Learning a nanobody interface on a RelE/ParE family toxin, one mutant at a time

The target is a type II toxin-antitoxin system RelE/ParE family toxin from a Deltaproteobacteria bacterium, possibly one domain of a longer protein. Its sequence is: MKITLTEAFQRDAKTLAAPEQAALLEVLLKIPASLKDLHRHQGLGLRKIHASGVFEARVGLGLRIVFGYRENEIFLHRVGTHEDVRRYLKSL

The binder is a nanobody of 113 residues, a single antibody domain that reaches its target mainly through three loops, CDR1, CDR2 and CDR3. The starting sequence is: QVQLQESGGGLVQPGGSLRLSCAASGTSIKDAVLGWYRQAPGKERELVASIRLGGRLDYAESVEGRFTISRDNVKNTLYLQMNSLKPEDTAMYYCRDILFLSWGQGTQVTVSS

Predicted starting complex, target first:
């Protein structure tokens, strides 16, 4: 499975504290398996939020990640607070 | 795999019109965030117009009122109607699947006397 990091995602990730970056990495390692069996994503809150292939998952206690998934490829778009992610999703 | 193919470019006089098409395959156009970009020689690619998932239309200030983006879900095709063309609109025009970072091959628009 291929994972692509957008520039926006990289900028978001750079603003995170070290514990948050560690939590992000842990979630990224779990996402591929969770996409193949959605019942295995309990605790991640992984869900498809649009037919286009846009997904959301939890990162630690206060962050969310938004990504695209299609044809065994993952495109990381944003990571941030609930409010940051909600604002991004409205722009789609 | 998503494939995008642009067509409809050409040479046109100032004040003329062209309609660009972008035929999509591998995705439903109604479920995508698609846009038109252009790149003039020596410049960076710039977003010209886009249709968002909720149907909101975005235009660059330089083309608003002259260009119209639209789509045909039956033909799975995105369009750009370009009216009142100016020499400054001369560029290679590209269709893009914005969520999945795919580009078409481009179609040349040249506006010259």

Residues are counted straight along each chain, not by an antibody numbering scheme. Every structure and every verdict here is computed; nothing has been measured in a laboratory.

The starting nanobody sits on a surface built from the target's strands, including H50, G53, V54, G68, Y69, R70, F75 and H77, with the loop residues A51 and S52 and the chain end at L92 alongside. CDR3 does much of the work. Binder F100 lies against S52, G53, G68, Y69, R70 and F75, binder L99 touches V54 and bonds through its backbone to H77, binder L101 rests on F75, and binder D97 forms a salt bridge with R70. In CDR2, R52 and L53 meet L92, and L53 also touches H50 and pairs backbone to backbone with L92. CDR1 adds D31, against A51 and S52. From the framework, V2 touches R70 and Q1 bonds through its backbone to E71.

Each mutant below is compared with the template, the best design so far.

Do the replacements V33→I, in CDR1, and R52→K, in CDR2, hurt or help the binder's binding to the target? They help, by prediction, and this mutant becomes the template. V33 has no steady contact with the target, while I33 reaches L92. K52 stays against L92, as R52 did, and keeps the positive charge. L99 also gains contact with S52, G53 and G68, though F100 gives up G53. A likely reason is the extra greasy surface of isoleucine beside L92, but the two replacements are not separated.

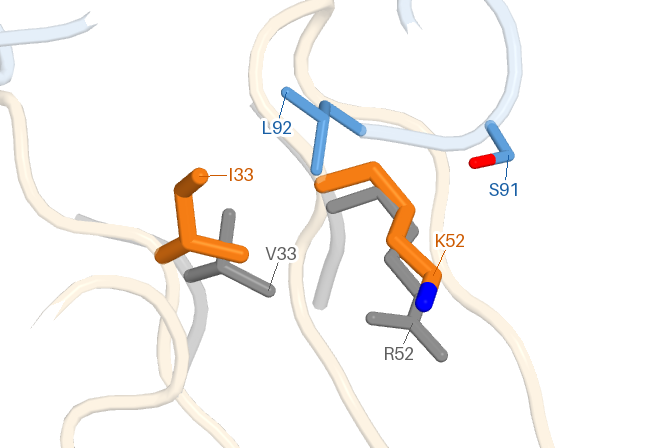
V33→I and R52→K beside target residues S91 and L92, with the old side chains in gray, the new ones in orange and the target's residues in blue. These views use one predicted model apiece and draw its polar contacts as dashes; the text counts only contacts that most of the models share.

In what direction, if any, would L99→Y + F100→L, both in CDR3, move binding to the target? Steeply downward, the model predicts, so the template stays. In the template, L99 touches S52, G53, V54, G68 and H77, and F100 covers G68, Y69, R70 and F75. The mutant has no reliably placed interface, so its new contacts can't be read. Perhaps the larger, more polar tyrosine suits L99's place poorly while leucine gives up the aromatic ring at 100, but the pair can't be divided.

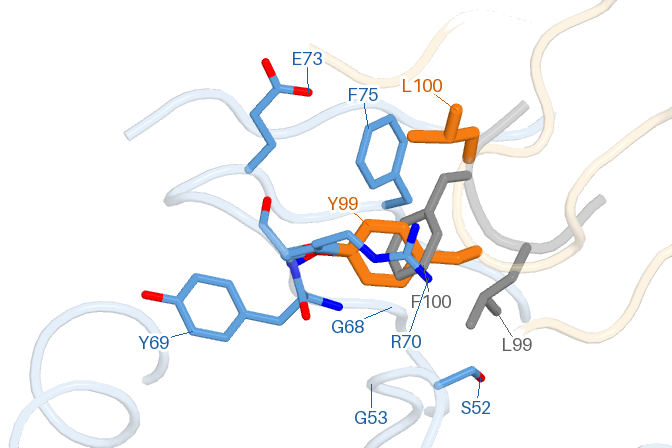
L99→Y and F100→L, drawn with target residues S52, G53, G68, Y69, R70, E73 and F75.

Does T27→G + D97→P, one replacement in CDR1 and one in CDR3, make this binder a weaker binder of the target? Yes, much weaker by prediction, and the template is kept. T27 has no steady contact to lose, whereas D97 holds R70 through a salt bridge. Proline has no charge and can't form that bridge, which probably matters here. Still, the model finds no dependable placement for the mutant, and glycine at 27 may contribute.

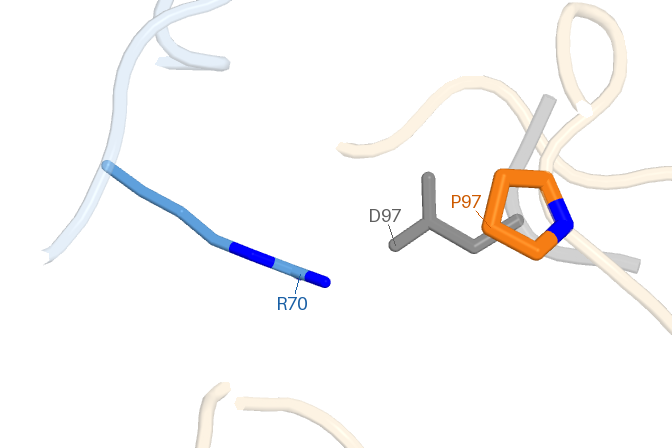
D97→P laid onto the earlier design's pose, near target residue R70.

Predict the consequence of T27→I, in CDR1, with G54→A, in CDR2, and L99→V, in CDR3, for target engagement. Probably weaker engagement, by a plain margin, so the template does not change. This time the interface can be read. I27 only grazes R70, and position 54 is without steady contact before and after. V99 keeps V54 and the backbone bond to H77 but loses S52, G53 and G68. Valine is smaller than leucine, which may explain the lost contacts, though the other two replacements can't be excluded as causes.

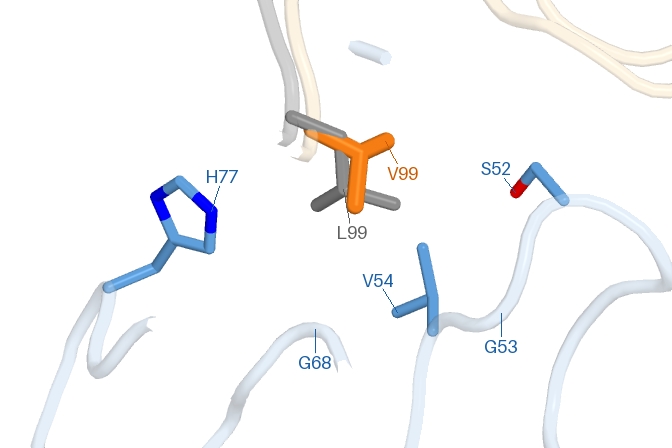
L99→V, drawn with target residues S52, G53, V54, G68 and H77.

Is I33→E + F100→Y, in CDR1 and CDR3, tolerated without loss of affinity? No, a large loss of affinity is predicted, and the template stands. I33 rests on L92, and F100 on G68, Y69, R70 and F75. Glutamate would put a negative charge where a greasy side chain meets leucine, and tyrosine would add a polar hydroxyl to the ring. Either could be unwelcome; with no trustworthy pose, the model doesn't say which.

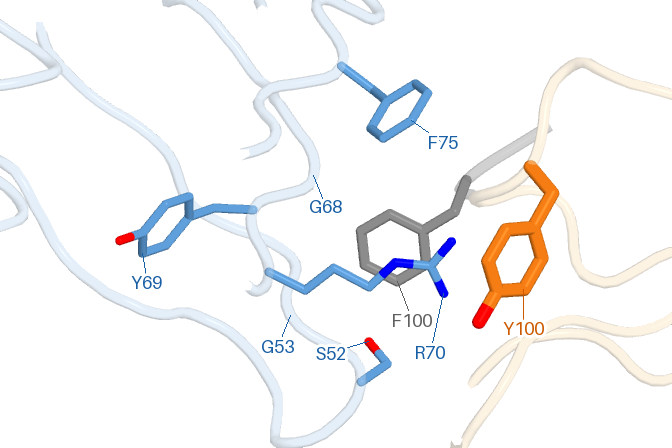
F100→Y laid onto the earlier design's pose, near target residues S52, G53, G68, Y69, R70 and F75.

Do L53→Y, in CDR2, and F100→V, in CDR3, hurt or help binding to the target? They hurt, and the predicted drop is large; the template carries on. L53 touches H50 and L92 and shares a backbone pairing with L92. F100 spreads over Y69, F75 and their neighbors. Valine is smaller than phenylalanine and has no ring, so it probably covers less of that surface. Tyrosine at 53 may also be at fault, since the mutant's position on the target is too uncertain to compare contacts.

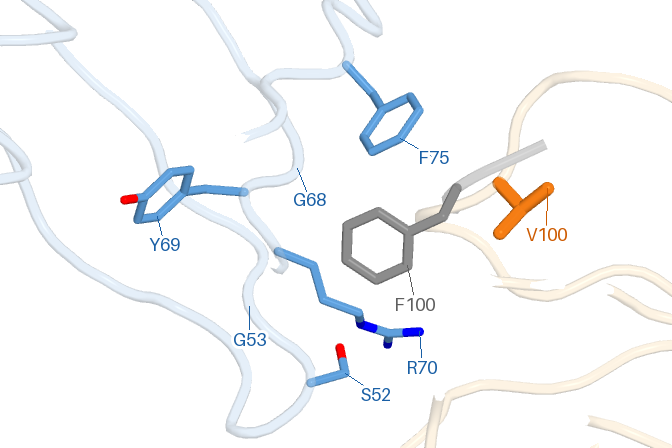
F100→V, drawn with target residues S52, G53, G68, Y69, R70 and F75.

In what direction, if any, would the CDR3 pair D97→N + F100→Y move binding to the target? Far downward, according to the prediction, and the template remains in place. Asparagine is close to aspartate in size but carries no charge, so the salt bridge with R70 can't form. That loss is a plausible reason. F100→Y changes at the same time, however, and the interface is not modelled with enough confidence to share out the blame.

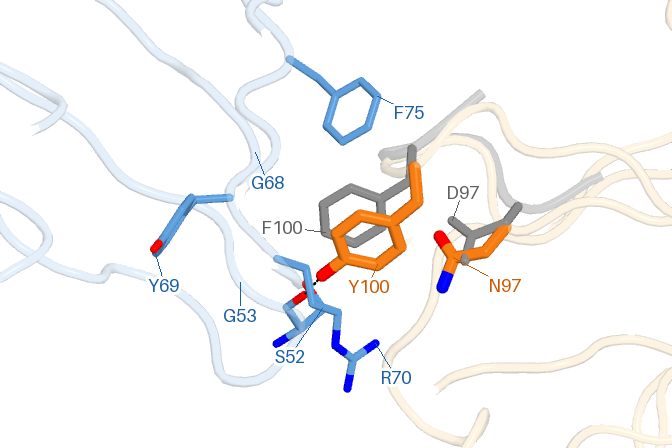
D97→N and F100→Y, drawn with target residues S52, G53, G68, Y69, R70 and F75.

Does I33→F + K52→F + F100→Y, with one replacement in each CDR, make this a weaker binder of the target? Yes, far weaker as predicted, so nothing is carried forward. I33 and K52 both lie against L92, and F100 covers the patch around R70 and F75. Two bulky rings beside L92 may crowd that small area. This is only a guess, as the mutant has no settled pose and all three positions change together.

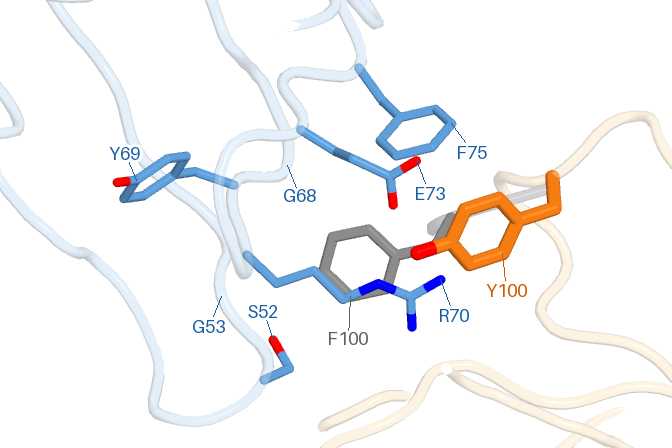
F100→Y laid onto the earlier design's pose, near target residues S52, G53, G68, Y69, R70, E73 and F75.

Predict the consequence of K52→M + L53→R, neighbors in CDR2, for target engagement. Probably much weaker engagement; the template holds. K52 contributes a positive charge and contact with L92, while L53 contributes greasy contact with H50 and L92. The mutant removes the charge from 52 and puts one at 53. Arginine is a poor match for a spot that leucine fills, which may be the trouble, but no confident interface is available to test the idea.

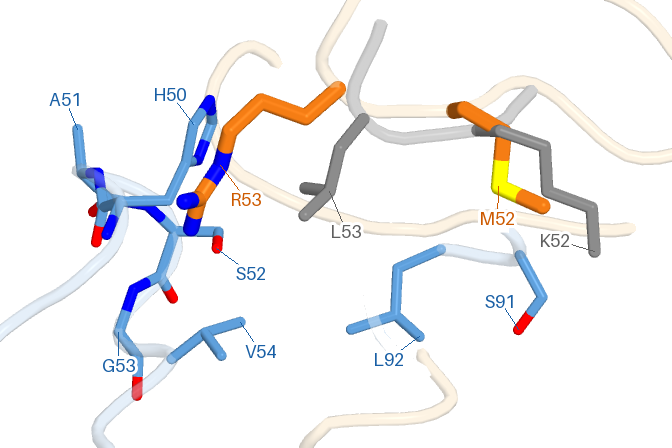
K52→M and L53→R laid onto the earlier design's pose, near target residues H50, A51, S52, G53, V54, S91 and L92.

Is L53→F + R56→N, in CDR2, tolerated together with L99→Y, in CDR3, without loss of affinity? No, the model expects affinity to fall sharply, and the template is retained. L53 and L99 both make broad greasy contacts, whereas R56 only brushes K90 and S91. Both aromatic newcomers are larger than the leucines they replace, so poor fit is a reasonable suspicion. The pose is unreliable, and no single replacement can be held responsible.

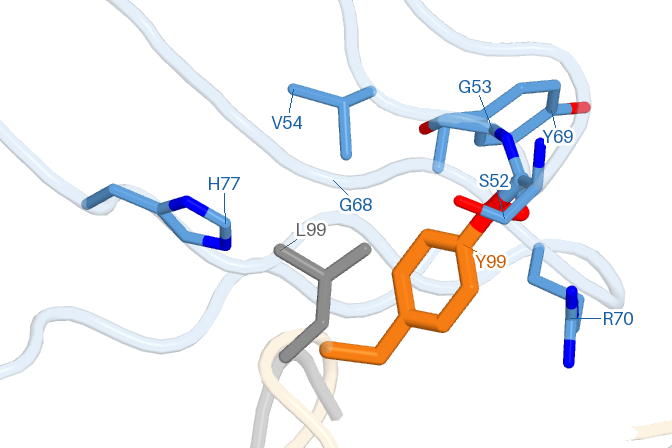
L99→Y, drawn with target residues S52, G53, V54, G68, Y69, R70 and H77.

Do L53→I and G55→N, both in CDR2, hurt or help the binder's binding to the target? They help, by a plain predicted margin, and the mutant becomes the new template. I53 keeps everything L53 has: contact with H50 and L92, and the backbone pairing with L92. Position 55 has no steady contact with either residue. The contacts therefore show that isoleucine is accepted at 53, but they don't explain the gain.

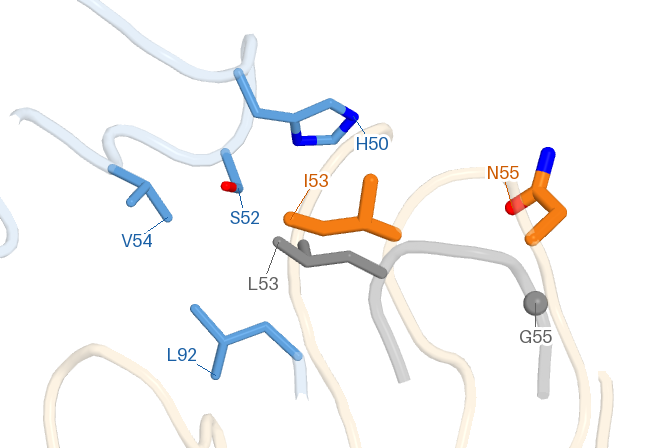
L53→I and G55→N, drawn with target residues H50, S52, V54 and L92.

In what direction, if any, would K52→S, in CDR2, and F100→V, in CDR3, move binding to the target? A long way down, in the model's estimate, and the template is unchanged. K52 touches L92 with a long, charged side chain; serine is short and neutral. F100 again gives way to the smaller, ringless valine. Lost reach at both places is a fair inference, though the mutant isn't placed well enough to confirm it.

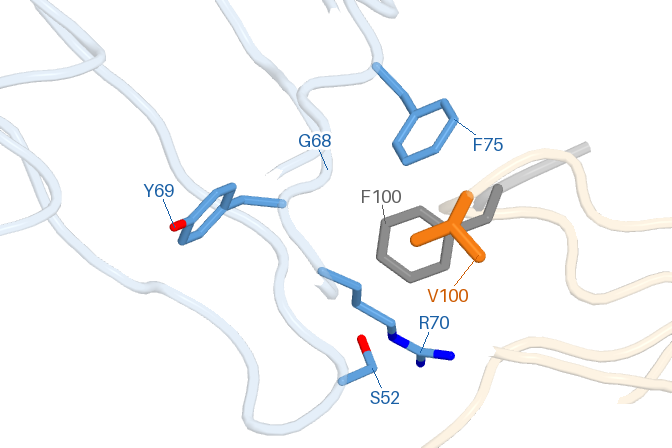
F100→V, drawn with target residues S52, G68, Y69, R70 and F75.

Does K52→R + D58→E, in CDR2, together with L101→Q, in CDR3, make this binder a weaker binder of the target? No, a stronger one, by a plain predicted margin, and it is the template from here on. R52 keeps its contact with L92 and adds a side-chain hydrogen bond to the backbone of S91. Q101 still rests on F75, as L101 did, and position 58 has no steady contact in either form. The new bond is the clearest candidate for the gain, but the trio is not separated.

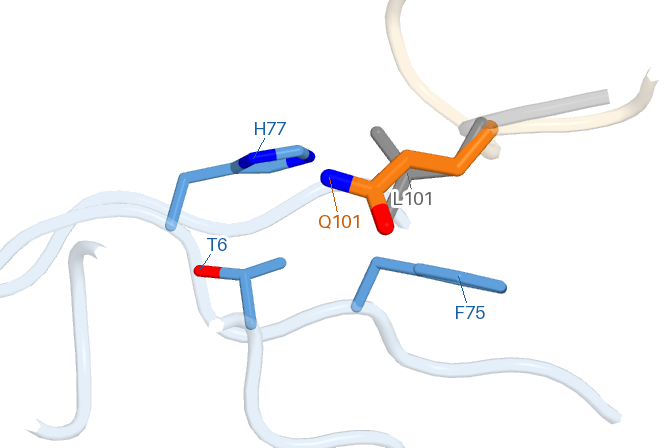
L101→Q, drawn with target residues T6, F75 and H77.

Predict the consequence of I53→V, in CDR2, with L99→V, in CDR3, for target engagement. Probably weaker engagement, plainly so, and the template stays as it is. V53 keeps the contacts with H50 and L92 and the backbone pairing. V99 keeps V54 and the backbone bond to H77, but S52, G53 and G68 are lost. Q101 gains H77, while R56 loses its bond to the backbone of K90. The smaller side chain at 99 is a likely contributor, not a proven one.

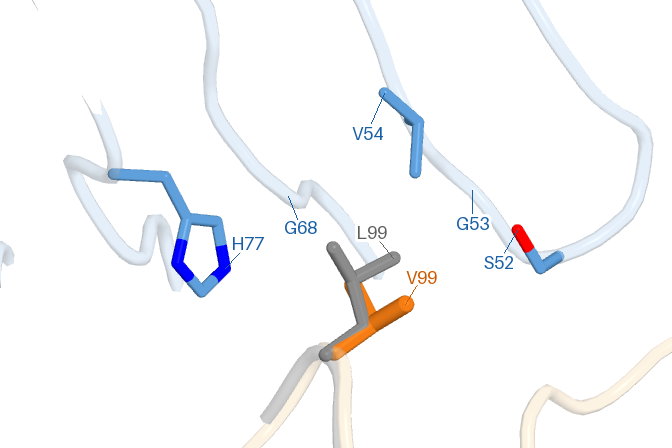
L99→V, drawn with target residues S52, G53, V54, G68 and H77.

Is D97→E + I98→R, side by side in CDR3, tolerated without loss of affinity? No, some affinity is lost in the prediction, a plain step down, so the template is kept. E97 still forms the salt bridge with R70. I98 has only a glancing contact with H77, and R98 has the same, plus another with S91. Nothing listed at the interface accounts for the drop. Preserving a charge pair is evidently no guarantee of preserving the predicted binding.

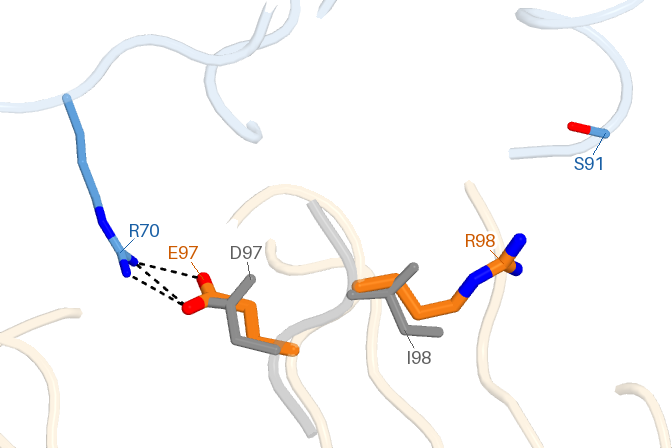
D97→E and I98→R, drawn with target residues R70 and S91.

Do L99→K and F100→Y, both in CDR3, hurt or help binding to the target? They hurt badly, by prediction, and the template goes on unaltered. L99 lies among S52, G53, V54, G68 and H77, and lysine would bring a positive charge into that largely uncharged setting. This may be costly. F100→Y accompanies it, and the mutant's pose is too doubtful to show what either side chain does.

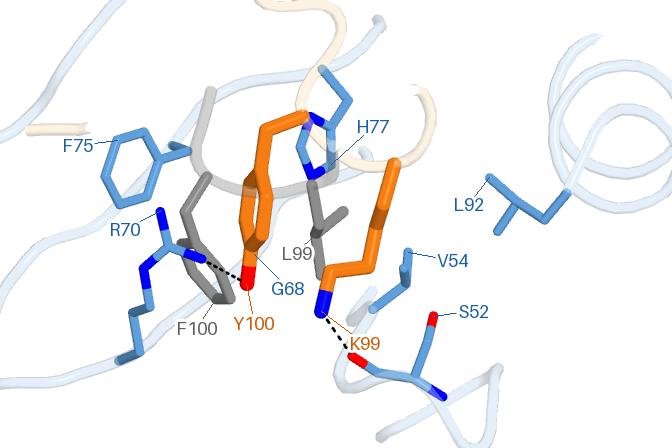
L99→K and F100→Y, drawn with target residues S52, V54, G68, R70, F75, H77 and L92.

In what direction, if any, would D31→W + I33→V, in CDR1, and R56→N, in CDR2, move binding to the target? Well downward, the model predicts, leaving the template in place. W31 still touches A51. V33 loses the contacts I33 has with S52 and L92, and N56 loses the side-chain bonds R56 makes to the backbone of K90 and L92. L99 shifts as well, gaining L92 but losing S52, G53 and G68. The shorter, uncharged asparagine may well be one cause among several.

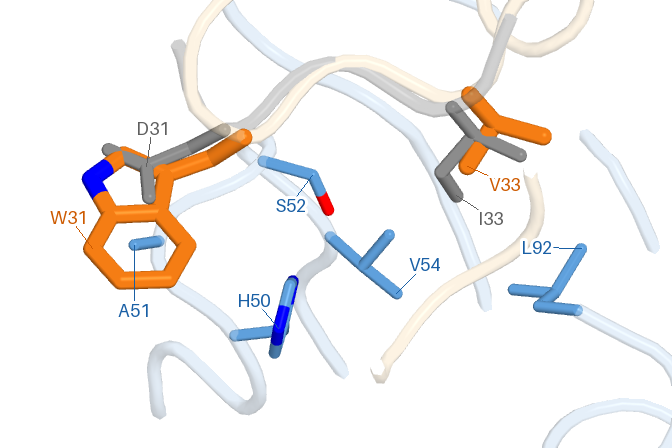
D31→W and I33→V, drawn with target residues H50, A51, S52, V54 and L92.

Does D97→W + Q101→S, in CDR3, make this binder a weaker binder of the target? Yes, much weaker as modelled, and the template is not replaced. W97 can't form a salt bridge and merely grazes R70. S101, shorter than glutamine, is left with a marginal contact to F75. T27 picks up R70, but V2 lets it go. Losing the charge pair is the likeliest reason, with the change at 101 as a possible partner.

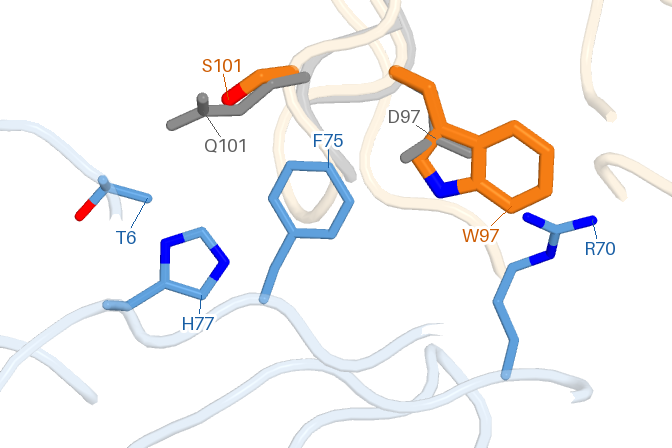
D97→W and Q101→S, drawn with target residues T6, R70, F75 and H77.

The template left standing is the best design overall, predicted to bind far better than the starting nanobody. It differs by V33→I, L53→I, G55→N, D58→E and L101→Q; position 52 passes through lysine and returns to arginine. Its sequence is: QVQLQESGGGLVQPGGSLRLSCAASGTSIKDAILGWYRQAPGKERELVASIRIGNRLEYAESVEGRFTISRDNVKNTLYLQMNSLKPEDTAMYYCRDILFQSWGQGTQVTVSS

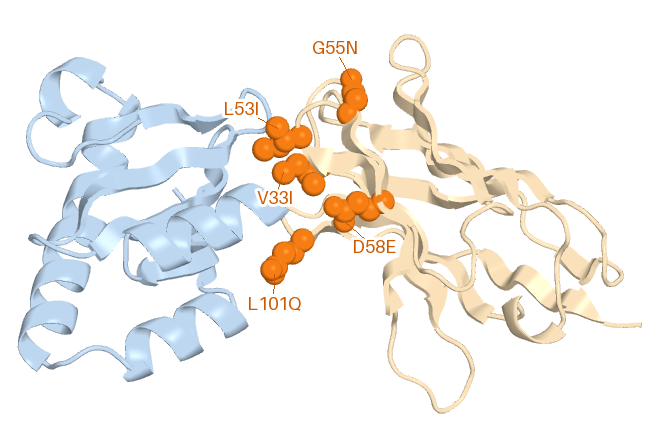
The whole final complex, with the target in pale blue, the binder in pale orange and the side chains that differ from the start as orange spheres.

What does this target want from a binder? The predictions favor a greasy CDR3 tip anchored by a negative charge. At 100, phenylalanine covers G68, Y69, R70 and F75, and every mutant with leucine, valine or tyrosine there falls far behind, though always with other replacements. At 99, leucine fits among S52, G53, V54, G68 and H77; mutants with valine, tyrosine or lysine all do worse, again never alone. At 97, aspartate pairs with R70. Avoid neutral side chains there, and don't assume glutamate is equivalent, even though it keeps the bridge.

Around L92, the predictions favor isoleucine at 33 and a compact, greasy side chain at 53, where leucine and isoleucine both serve. Mutants with aromatic or charged side chains at either position do poorly, but always in company. Position 52 favors a long, positively charged side chain, with arginine adding a bond to the backbone of S91. Arginine at 56 is worth keeping for its bonds to the backbone of K90 and L92, since both mutants with asparagine there lose heavily. Position 101 accepts glutamine as well as leucine against F75, while serine makes a poorer contact. The replacements at 55 and 58 come along with gains but touch nothing steadily, so their value remains open.